The target is a DUF4145 domain-containing protein from Sphingomonadales.

Target sequence: MPQTQFKADCPHCLTRSAGFAIVHQWPHRNAGNHAYIIGQCGLCNNGVIVHAIAHNNSSFPDLTRNSVDFIRPKYEMRNFWPSRSIDVPENLPKNVENFYLQGLESLRAERWDAAGAMFRKSLDVGTKLISPELKSESLFSRINTLVERHLLTEAMGQWSHEIRIDGNGAVHDELPETESDANAIQKFTEAFLRYAFTLPSMVAQNRSKRDEKSPANESEKSAG

Starting nanobody, numbered sequentially along the chain: EVQLVESGGGVVQPGGSLRLSCAASGFTFGDYAMYWYRQAAGIERELIASINNDGETNYVDSVKGRFTISRDNSENTMYLQMNSLRAEDTGLYYCARTNFPLVPSLDLPREDIDYWGQGTLVTVSS

The predicted pose of the binder on its target:
Amino acid sequence: MPQTQFKADCPHCLTRSAGFAIVHQWPHRNAGNHAYIIGQCGLCNNGVIVHAIAHNNSSFPDLTRNSVDFIRPKYEMRNFWPSRSIDVPENLPKNVENFYLQGLESLRAERWDAAGAMFRKSLDVGTKLISPELKSESLFSRINTLVERHLLTEAMGQWSHEIRIDGNGAVHDELPETESDANAIQKFTEAFLRYAFTLPSMVAQNRSKRDEKSPANESEKSAG
Amino acid sequence: EVQLVESGGGVVQPGGSLRLSCAASGFTFGDYAMYWYRQAAGIERELIASINNDGETNYVDSVKGRFTISRDNSENTMYLQMNSLRAEDTGLYYCARTNFPLVPSLDLPREDIDYWGQGTLVTVSS
């Protein structure tokens, strides 16, 4: 029988737009155009469960007979288990995000050197975007300057002194990246991205909403 | 709703000057770095200048010394003063905003721009 497939980012091997074979499906008891689908990744063979909706249908079609691409707007993946993307900070520039994702993919593949390199590249690009006049300085020096300018916290500055920020391009070129090293730089990178990109964007969005609302929202500040 | 509206484009002779304006609404203007992009016929939009929320500016080499970006946060308006205009400056000029309030960098890819104006045409011809 021909296998029906859908495309999604695989939460196990982190491959973007991986093909999943549909192994089984059953309808949602209370909504006839909803179904649960068991998918199997074509690359890593691990399984996922999808809660899917067939928009503009009265019932969810039998996908075991046809190849289906979950292309919007015809089908929606309402829920996906395990979760696909909860580890990525929001509101990142695309090249910064792409390097960070490559770091996560490498980390899950236990490629510690590759993971560390990608996380440091994400930091390198991100810090240069914020302070382009520092592009010729080392990553470590740029981070210290951002702390001095209060664009990073004192705690993050202290943290950067406890880890191998510059990686294998410094005095330690002969030492391989360990799992502990890769995890440490991943955690620092995530914190940096949330502080430097995600949080400022959220703050600005909240200010825009407040400026469009009644004065009551301004008075709530004094009551809190 | 975020809106960016450019004005001030027109026809000018080589060596002349124009001042472009970008009127912004629907967001807290002072929180964001702002950008000018240029698009010549048959070419992709290219970033030419940026100004961050504290007034710090950046320029591409082809416009350094001839163009000046500025902002008036009290009027929610960004400006581009263009002097010593050349034929190669002909094109549509767009103002732009990102979701990244702290980024003044000229290295930001076009796909990271959240909002664009409709553009104002500048024609430099004798």
């Amino acid at each position: 029988m021909p296998q029906t497939q859908f495309k999604a980012d695989c939460p196990h091997c982190l491959t973007r737009s991986a093909g999943f074979a549909i192994v089984h499906q059953w309808p949602h008891r209370n909504a006839g155009n909803h179904a649960y689908i068991i998918g199997q990744c074509g690359l890593c063979n691990n399984g996922v469960i999808v809660h899917a909706i067939a928009h503009n249908n009265s019932s969810f079609p039998d996908l075991t007979r046809n190849s289906v691409d979950f292309i919007r707007p015809k089908y929606e993946m309402r829920n996906f288990w395990p979760s696909r993307s909860i580890d990525v900070p929001e509101n990142l520039p695309k090249n910064v995000e792409n390097f960070y994702l490559q770091g996560l993919e490498s980390l899950r593949a236990e490629r510690w050197d590759a993971a560390g390199a990608m996380f440091r590249k994400s930091l390198d690009v991100g810090t240069k975007l914020i302070s382009p006049e520092l592009k010729s300085e080392s990553l470590f020096s740029r981070i210290n300057t951002l702390v001095e300018r209060h664009l990073l916290t004192e705690a993050m500055g202290q943290w950067s002194h406890e880890i191998r920020i510059d990686g294998n391009g410094a005095v330690h070129d002969e030492l391989p990246e360990t799992e502990s090293d890769a995890n440490a730089i991943q955690k620092f990178t995530e914190a940096f991205l949330r502080y430097a990109f995600t949080l400022p964007s959220m703050v600005a969005q909240n200010r825009s909403k407040r400026d469009e609302k009644s004065p009551a929202n301004e008075s709530e500040k004094s009551a809190g | 709703e975020v809106q960016l509206v450019e004005s001030g484009g027109g026809v000018v002779q080589p060596g002349g000057s124009l001042r472009l304006s970008c009127a912004a609404s629907g967001f807290t203007f002072g929180d964001y770095a702002m950008y000018w992009y240029r698009q010549a016929a048959g070419i992709e939009r290219e970033l030419i200048a940026s100004i961050n929320n504290d007034g710090e500016t950046n320029y591409v080499d082809s416009v350094k010394g001839r163009f000046t970006i500025s902002r008036d946060n009290s009027e929610n308006t960004m400006y581009l003063q263009m002097n010593s205009l050349r034929a190669e400056d002909t094109g549509l000029y767009y103002c732009a905003r990102t979701n990244f309030p702290l980024v003044p960098s000229l290295d930001l890819p076009r796909e990271d721009i959240d909002y664009w104006g409709q553009g104002t045409l500048v024609t430099v011809s004798s």

Every structure and outcome here comes from computation, and none has been measured.

Would you expect F100→E, in the nanobody's CDR3 loop, to destabilise the complex?

Prediction: Yes, the complex is likely far less stable. F100 rests its ring against the target's N91, L92 and P93, and with glutamate there the model finds no convincing binding pose. A charged side chain is probably a poor substitute against leucine and proline. The starting design remains the template, the best design so far and the base for new mutations.

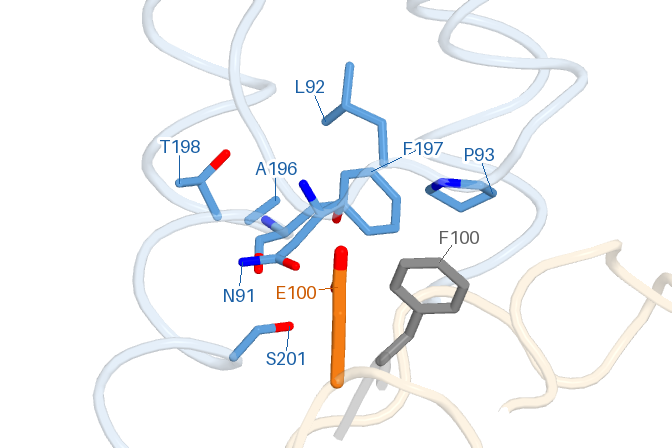
F100→E laid onto the template's pose, with the old side chain in gray, the new one in orange and target residues, including N91, L92 and P93, in blue. Each close-up shows one of several predicted models, with close polar atoms joined by dashes; the text counts only contacts that most of the models share.

How does a variant with T28→D, Y32→L and D112→T compare with the template in affinity?

Prediction: It is expected to fall far short, and its placement is uncertain. In the template, T28 hydrogen-bonds to target D211, Y32 lies against target A204, and D112 forms a salt bridge with target K94. Aspartate at 28 could repel D211, while threonine at 112 gives up a complementary charge, but the mutations cannot be judged separately.

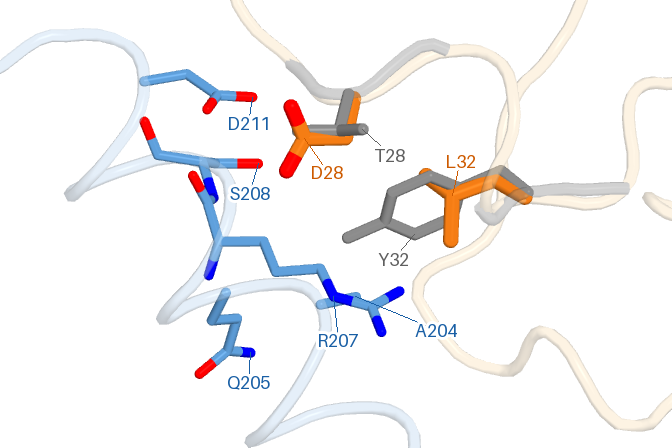
T28→D and Y32→L overlaid on the template's pose, near target A204, S208 and D211.

Does combining Y32→F with N99→D improve binding?

Prediction: No, it makes modelled binding much worse, with no reliable pose. Phenylalanine keeps the ring that meets target A204 but lacks the hydroxyl. N99 has a backbone hydrogen bond with target S201, and aspartate brings a negative charge to that spot. Either change could be responsible.

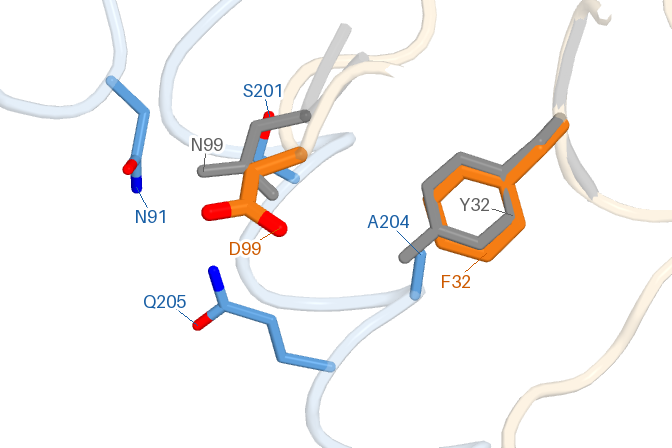
N99→D and Y32→F overlaid on the template's pose, with target N91, S201, A204 and Q205.

Is the variant with F100→Y and R110→P a weaker or stronger partner for the target?

Prediction: Much weaker, it appears from the model, which cannot settle on a pose. Tyrosine adds a hydroxyl to the ring beside target N91, L92 and P93. R110 has no lasting contact with the target, though proline could restrict the shape of CDR3. The template's contacts do not explain so large a drop.

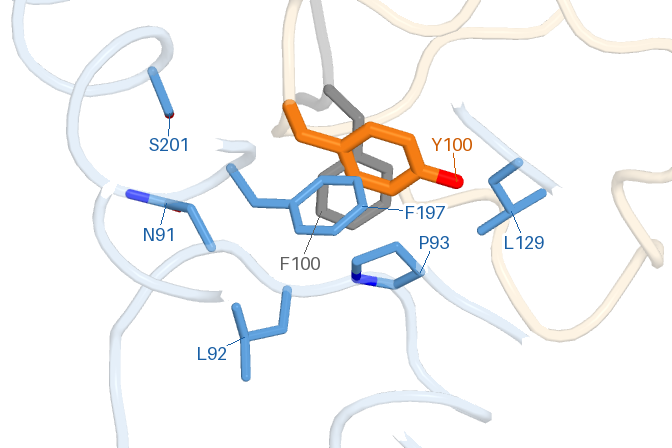
F100→Y beside target N91, L92 and P93.

Is there any binding benefit from N53→S, F100→Y and P109→I together?

Prediction: Yes, a predicted benefit, and this variant becomes the template. Y100 keeps the ring's packing and adds a hydrogen bond to the backbone of target L92. Where P109 only grazed target N95, I109 lies against target K94, whose long side chain offers some nonpolar surface. Position 53 makes no steady contact before or after.

Elsewhere, the binder's S105 gains a backbone-to-backbone hydrogen bond with target L129, while its E111 lets go of K94 and its D112 stops packing there. The new bonds plausibly help, but this variant cannot assign credit to any one mutation.

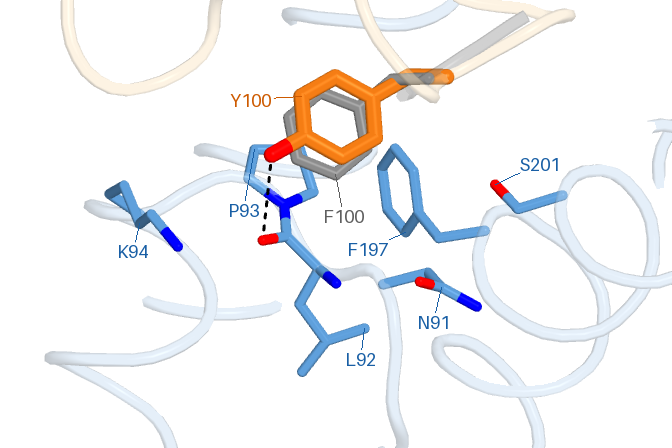
F100→Y with target N91, L92, P93 and K94.

Would you expect N58→A, in CDR2, to destabilise the complex?

Prediction: Yes, it is likely destabilised. N58 only brushes target P132, and alanine loses that touch. More changes in CDR3, where P104 leaves target I130 and S105 loses both its bond to target L129 and its packing against P132. This suggests that N58 helps hold that loop in position.

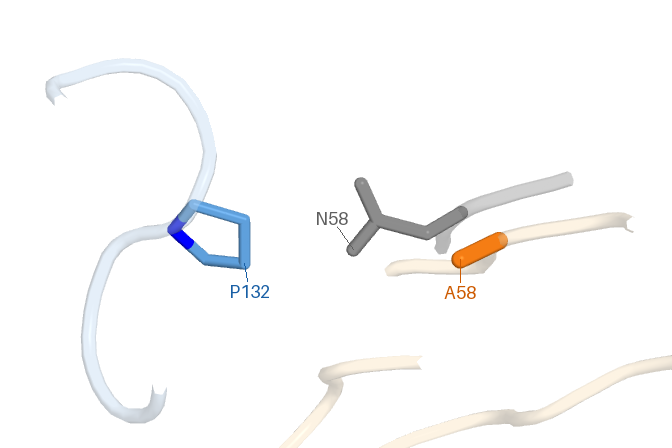
N58→A next to target P132.

How does the affinity of a variant carrying V103→I, S105→A and D107→A measure up to the template's?

Prediction: Its computed affinity is far lower, and no dependable pose emerges. V103 sits against target L129 and F197, S105 against target L129 and P132, and D107 just reaches L129. Isoleucine may crowd a snug hydrophobic contact, or the alanines may remove polar groups that shape the loop.

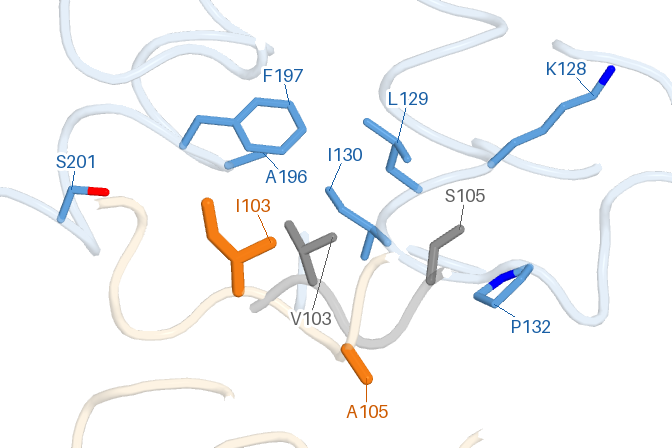
S105→A and V103→I overlaid on the template's pose, near target L129, P132 and F197.

Does pairing N99→L with L108→Y improve binding?

Prediction: No, predicted binding is worse and the pose is unclear. In this template, N99 hydrogen-bonds to target N91 and Q205, which a leucine side chain cannot do. L108 leans on target L129, where tyrosine would need more room. Both are plausible costs.

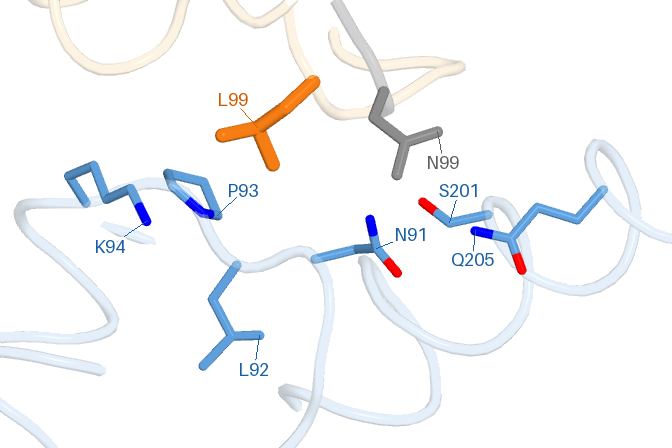
N99→L among target N91, S201 and Q205.

Do Y32→I, N58→F and P101→D make the nanobody a weaker or stronger partner?

Prediction: Far weaker, according to the model, which cannot place it with confidence. P101 nestles against target P200 and S201, a contact that seems ill suited to a charge. The variant also removes the aromatic ring by target A204 and adds a bulky one near target P132, so the cause stays open.

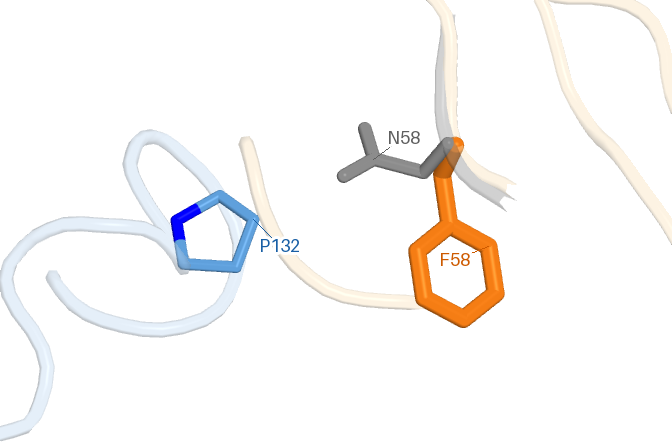
N58→F overlaid on the template's pose, beside target P132.

Is anything gained from D31→K, in CDR1?

Prediction: No, it is a predicted liability. D31 forms a salt bridge with target R207. Lysine preserves the packing against target A204 but puts a positive charge close to that arginine. Trading attraction for repulsion probably explains the loss, even though the binder's D112 regains its packing against target K94.

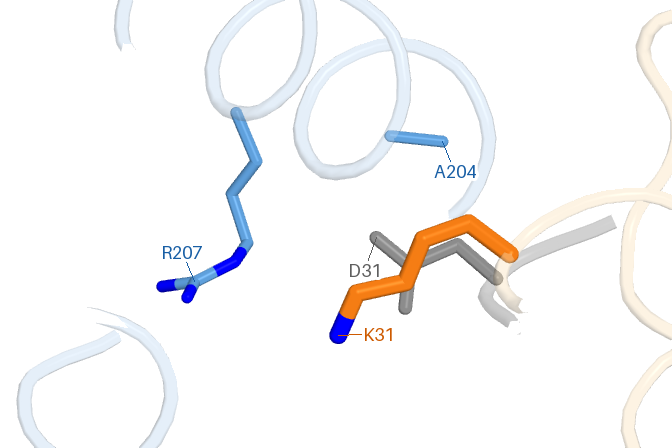
D31→K with target A204 and R207.

Would you expect E56→I and P104→A to destabilise the complex?

Prediction: No, the complex is likely stabilised, and both mutations enter the template. P104 lay against target I130 and P132. A104 keeps the P132 contact and makes a backbone-to-backbone hydrogen bond with target L129, while the binder's D112 settles back against target K94.

Unlike proline, alanine has a backbone NH to donate, which makes the new bond an attractive explanation. Position 56 has no steady target contact in either form, but an indirect contribution cannot be excluded.

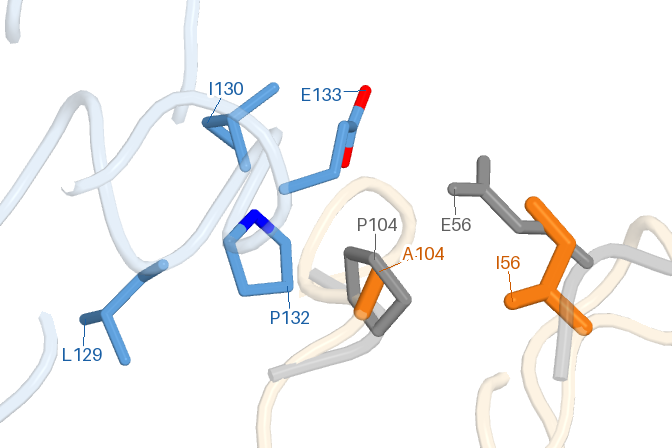
P104→A and E56→I with target L129, I130, P132 and E133.

How does R110→P on its own compare with the template in affinity?

Prediction: It matches the template closely in the model and is not carried forward. Neither residue engages the target steadily, and a new hydrogen bond from the binder's T28 to the backbone of target R207 brings no clear gain. Both R110→P and F100→Y have now been tolerated, so their poor showing as a pair may depend on the surrounding sequence.

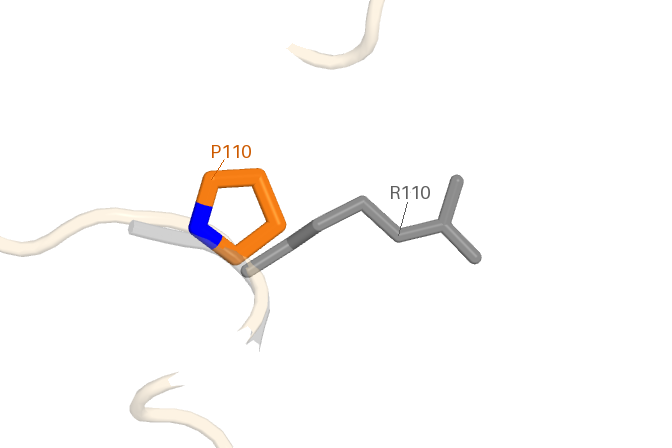
R110→P, with no target residue near enough to draw.

Does Y32→T together with D112→I improve binding?

Prediction: No, binding is expected to be much worse, and there is no trustworthy pose. In the template, Y32 packs against target A204 and hydrogen-bonds to its backbone and to target S208. Threonine is probably too short to do the same. D112 meets target P93 and K94 and bonds to the K94 backbone, a role that isoleucine's nonpolar side chain cannot fill. Either loss could matter.

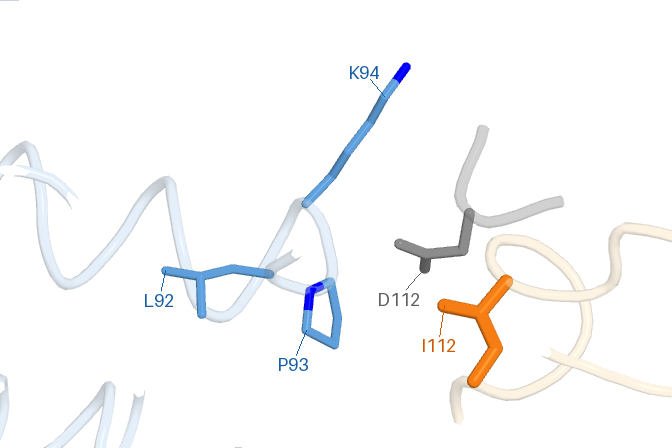
D112→I beside target L92, P93 and K94.

Is the V103→A variant a weaker or stronger partner?

Prediction: Much weaker, the calculation suggests. Valine's branched side chain fits against target L129 and F197, whereas alanine only skims target L129 and I130 and no longer reaches F197. With no other mutation involved, this points to hydrophobic packing at 103 as a major support of the interface.

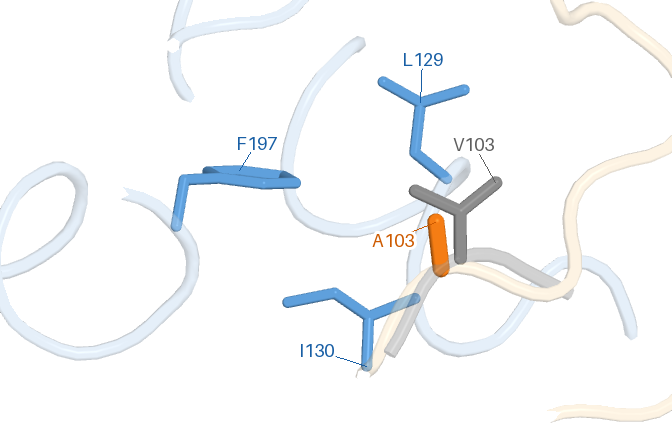
V103→A with target L129, I130 and F197.

Any binding benefit from P101→M plus V103→I?

Prediction: None. The pair is a large predicted liability and leaves the pose unresolved. Methionine replaces a compact, rigid ring against target P200 and S201 with a long, flexible chain, and isoleucine adds bulk at target L129 and F197. Both variants containing V103→I fare badly, which hints at limited space, although neither tests it alone.

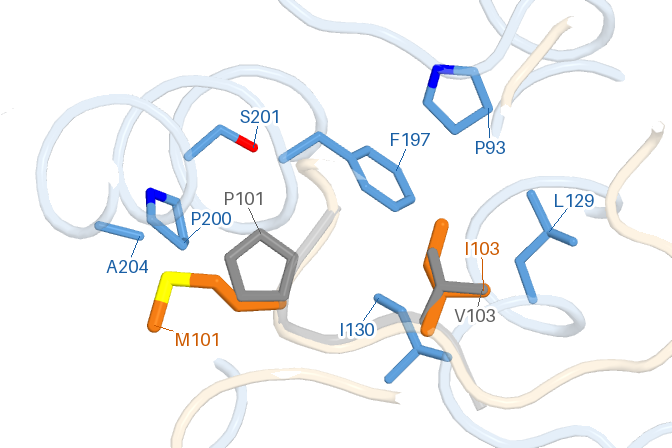
V103→I and P101→M near target L129, F197, P200 and S201.

Would you expect the reversion Y100→F to destabilise the complex?

Prediction: Yes, the complex is likely less stable. Phenylalanine still covers target N91, L92 and P93, but the hydrogen bond to the L92 backbone disappears, as does the contact between the binder's L108 and target L129. This variant isolates the tyrosine hydroxyl and supports the idea that its bond is useful.

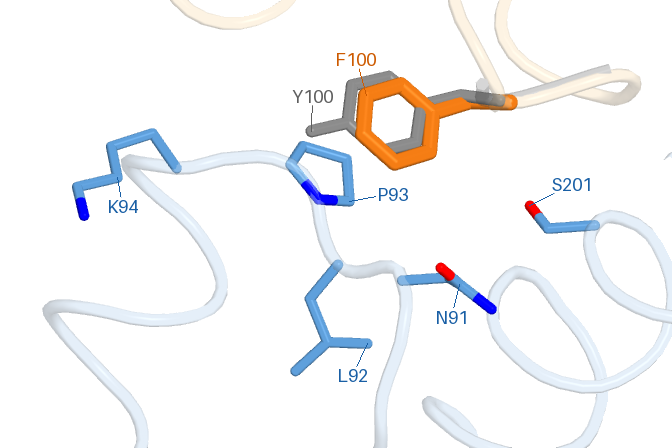
Y100→F beside target N91, L92 and P93.

How does the F29→I variant compare with the template in affinity?

Prediction: It is predicted to outperform the template and takes its place. Neither side chain at this CDR1 position makes steady contact with the target. The binder's T28 loses its backbone hydrogen bond with target S208, and its L108 comes away from target L129, so the contacts do not explain the gain. A change in how CDR1 packs within the nanobody is one possibility.

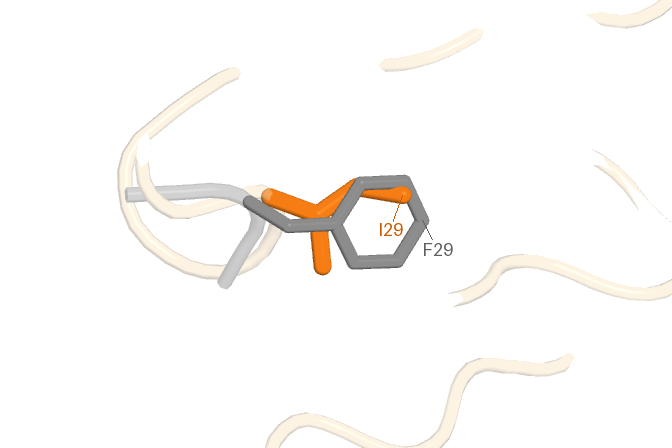
F29→I, with no target residue close enough to show.

That variant is the best overall and is predicted to bind far better than the starting design, with a confidently modelled interface. It carries F29→I, N53→S, E56→I, F100→Y, P104→A and P109→I.

Final sequence: EVQLVESGGGVVQPGGSLRLSCAASGFTIGDYAMYWYRQAAGIERELIASINSDGITNYVDSVKGRFTISRDNSENTMYLQMNSLRAEDTGLYYCARTNYPLVASLDLIREDIDYWGQGTLVTVSS

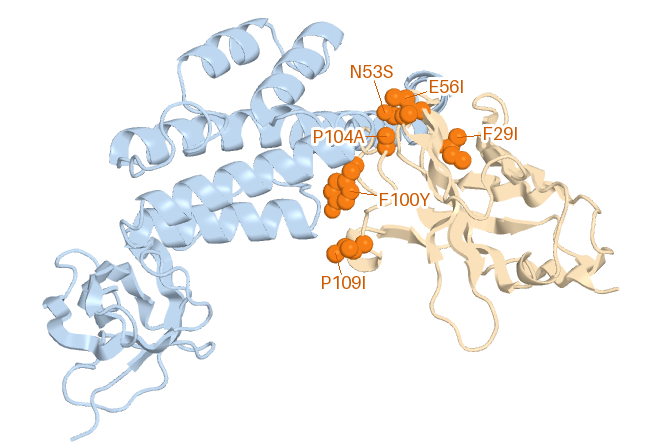
The final complex, with the target in pale blue, the binder in pale orange and side chains that differ from the start as orange spheres.

So what does this target want from a binder? The predictions favor a CDR3 that combines close packing with hydrogen bonds to the target's backbone. The clearest preferences are valine at 103, against target L129 and F197, and tyrosine at 100, covering target N91 to P93 and bonding to L92. The best design also has small residues at 104 and 105 whose backbones pair with target L129, proline at 101 against target P200, asparagine at 99 bonding to target N91 and Q205, and isoleucine at 109 and aspartate at 112 beside target K94. Evidence for these comes from combined mutations and is less direct.

Outside CDR3, the predictions favor aspartate at 31 opposite target R207, asparagine at 58 near target P132 and, more tentatively, tyrosine at 32 against target A204. They argue against a positive charge at 31, shrinking 103 or 58 to alanine, and making 100 acidic or removing its hydroxyl. Extra bulk at 103 and replacements at 32, 99, 101 or 112 also deserve caution, since every variant containing one is predicted to bind less well.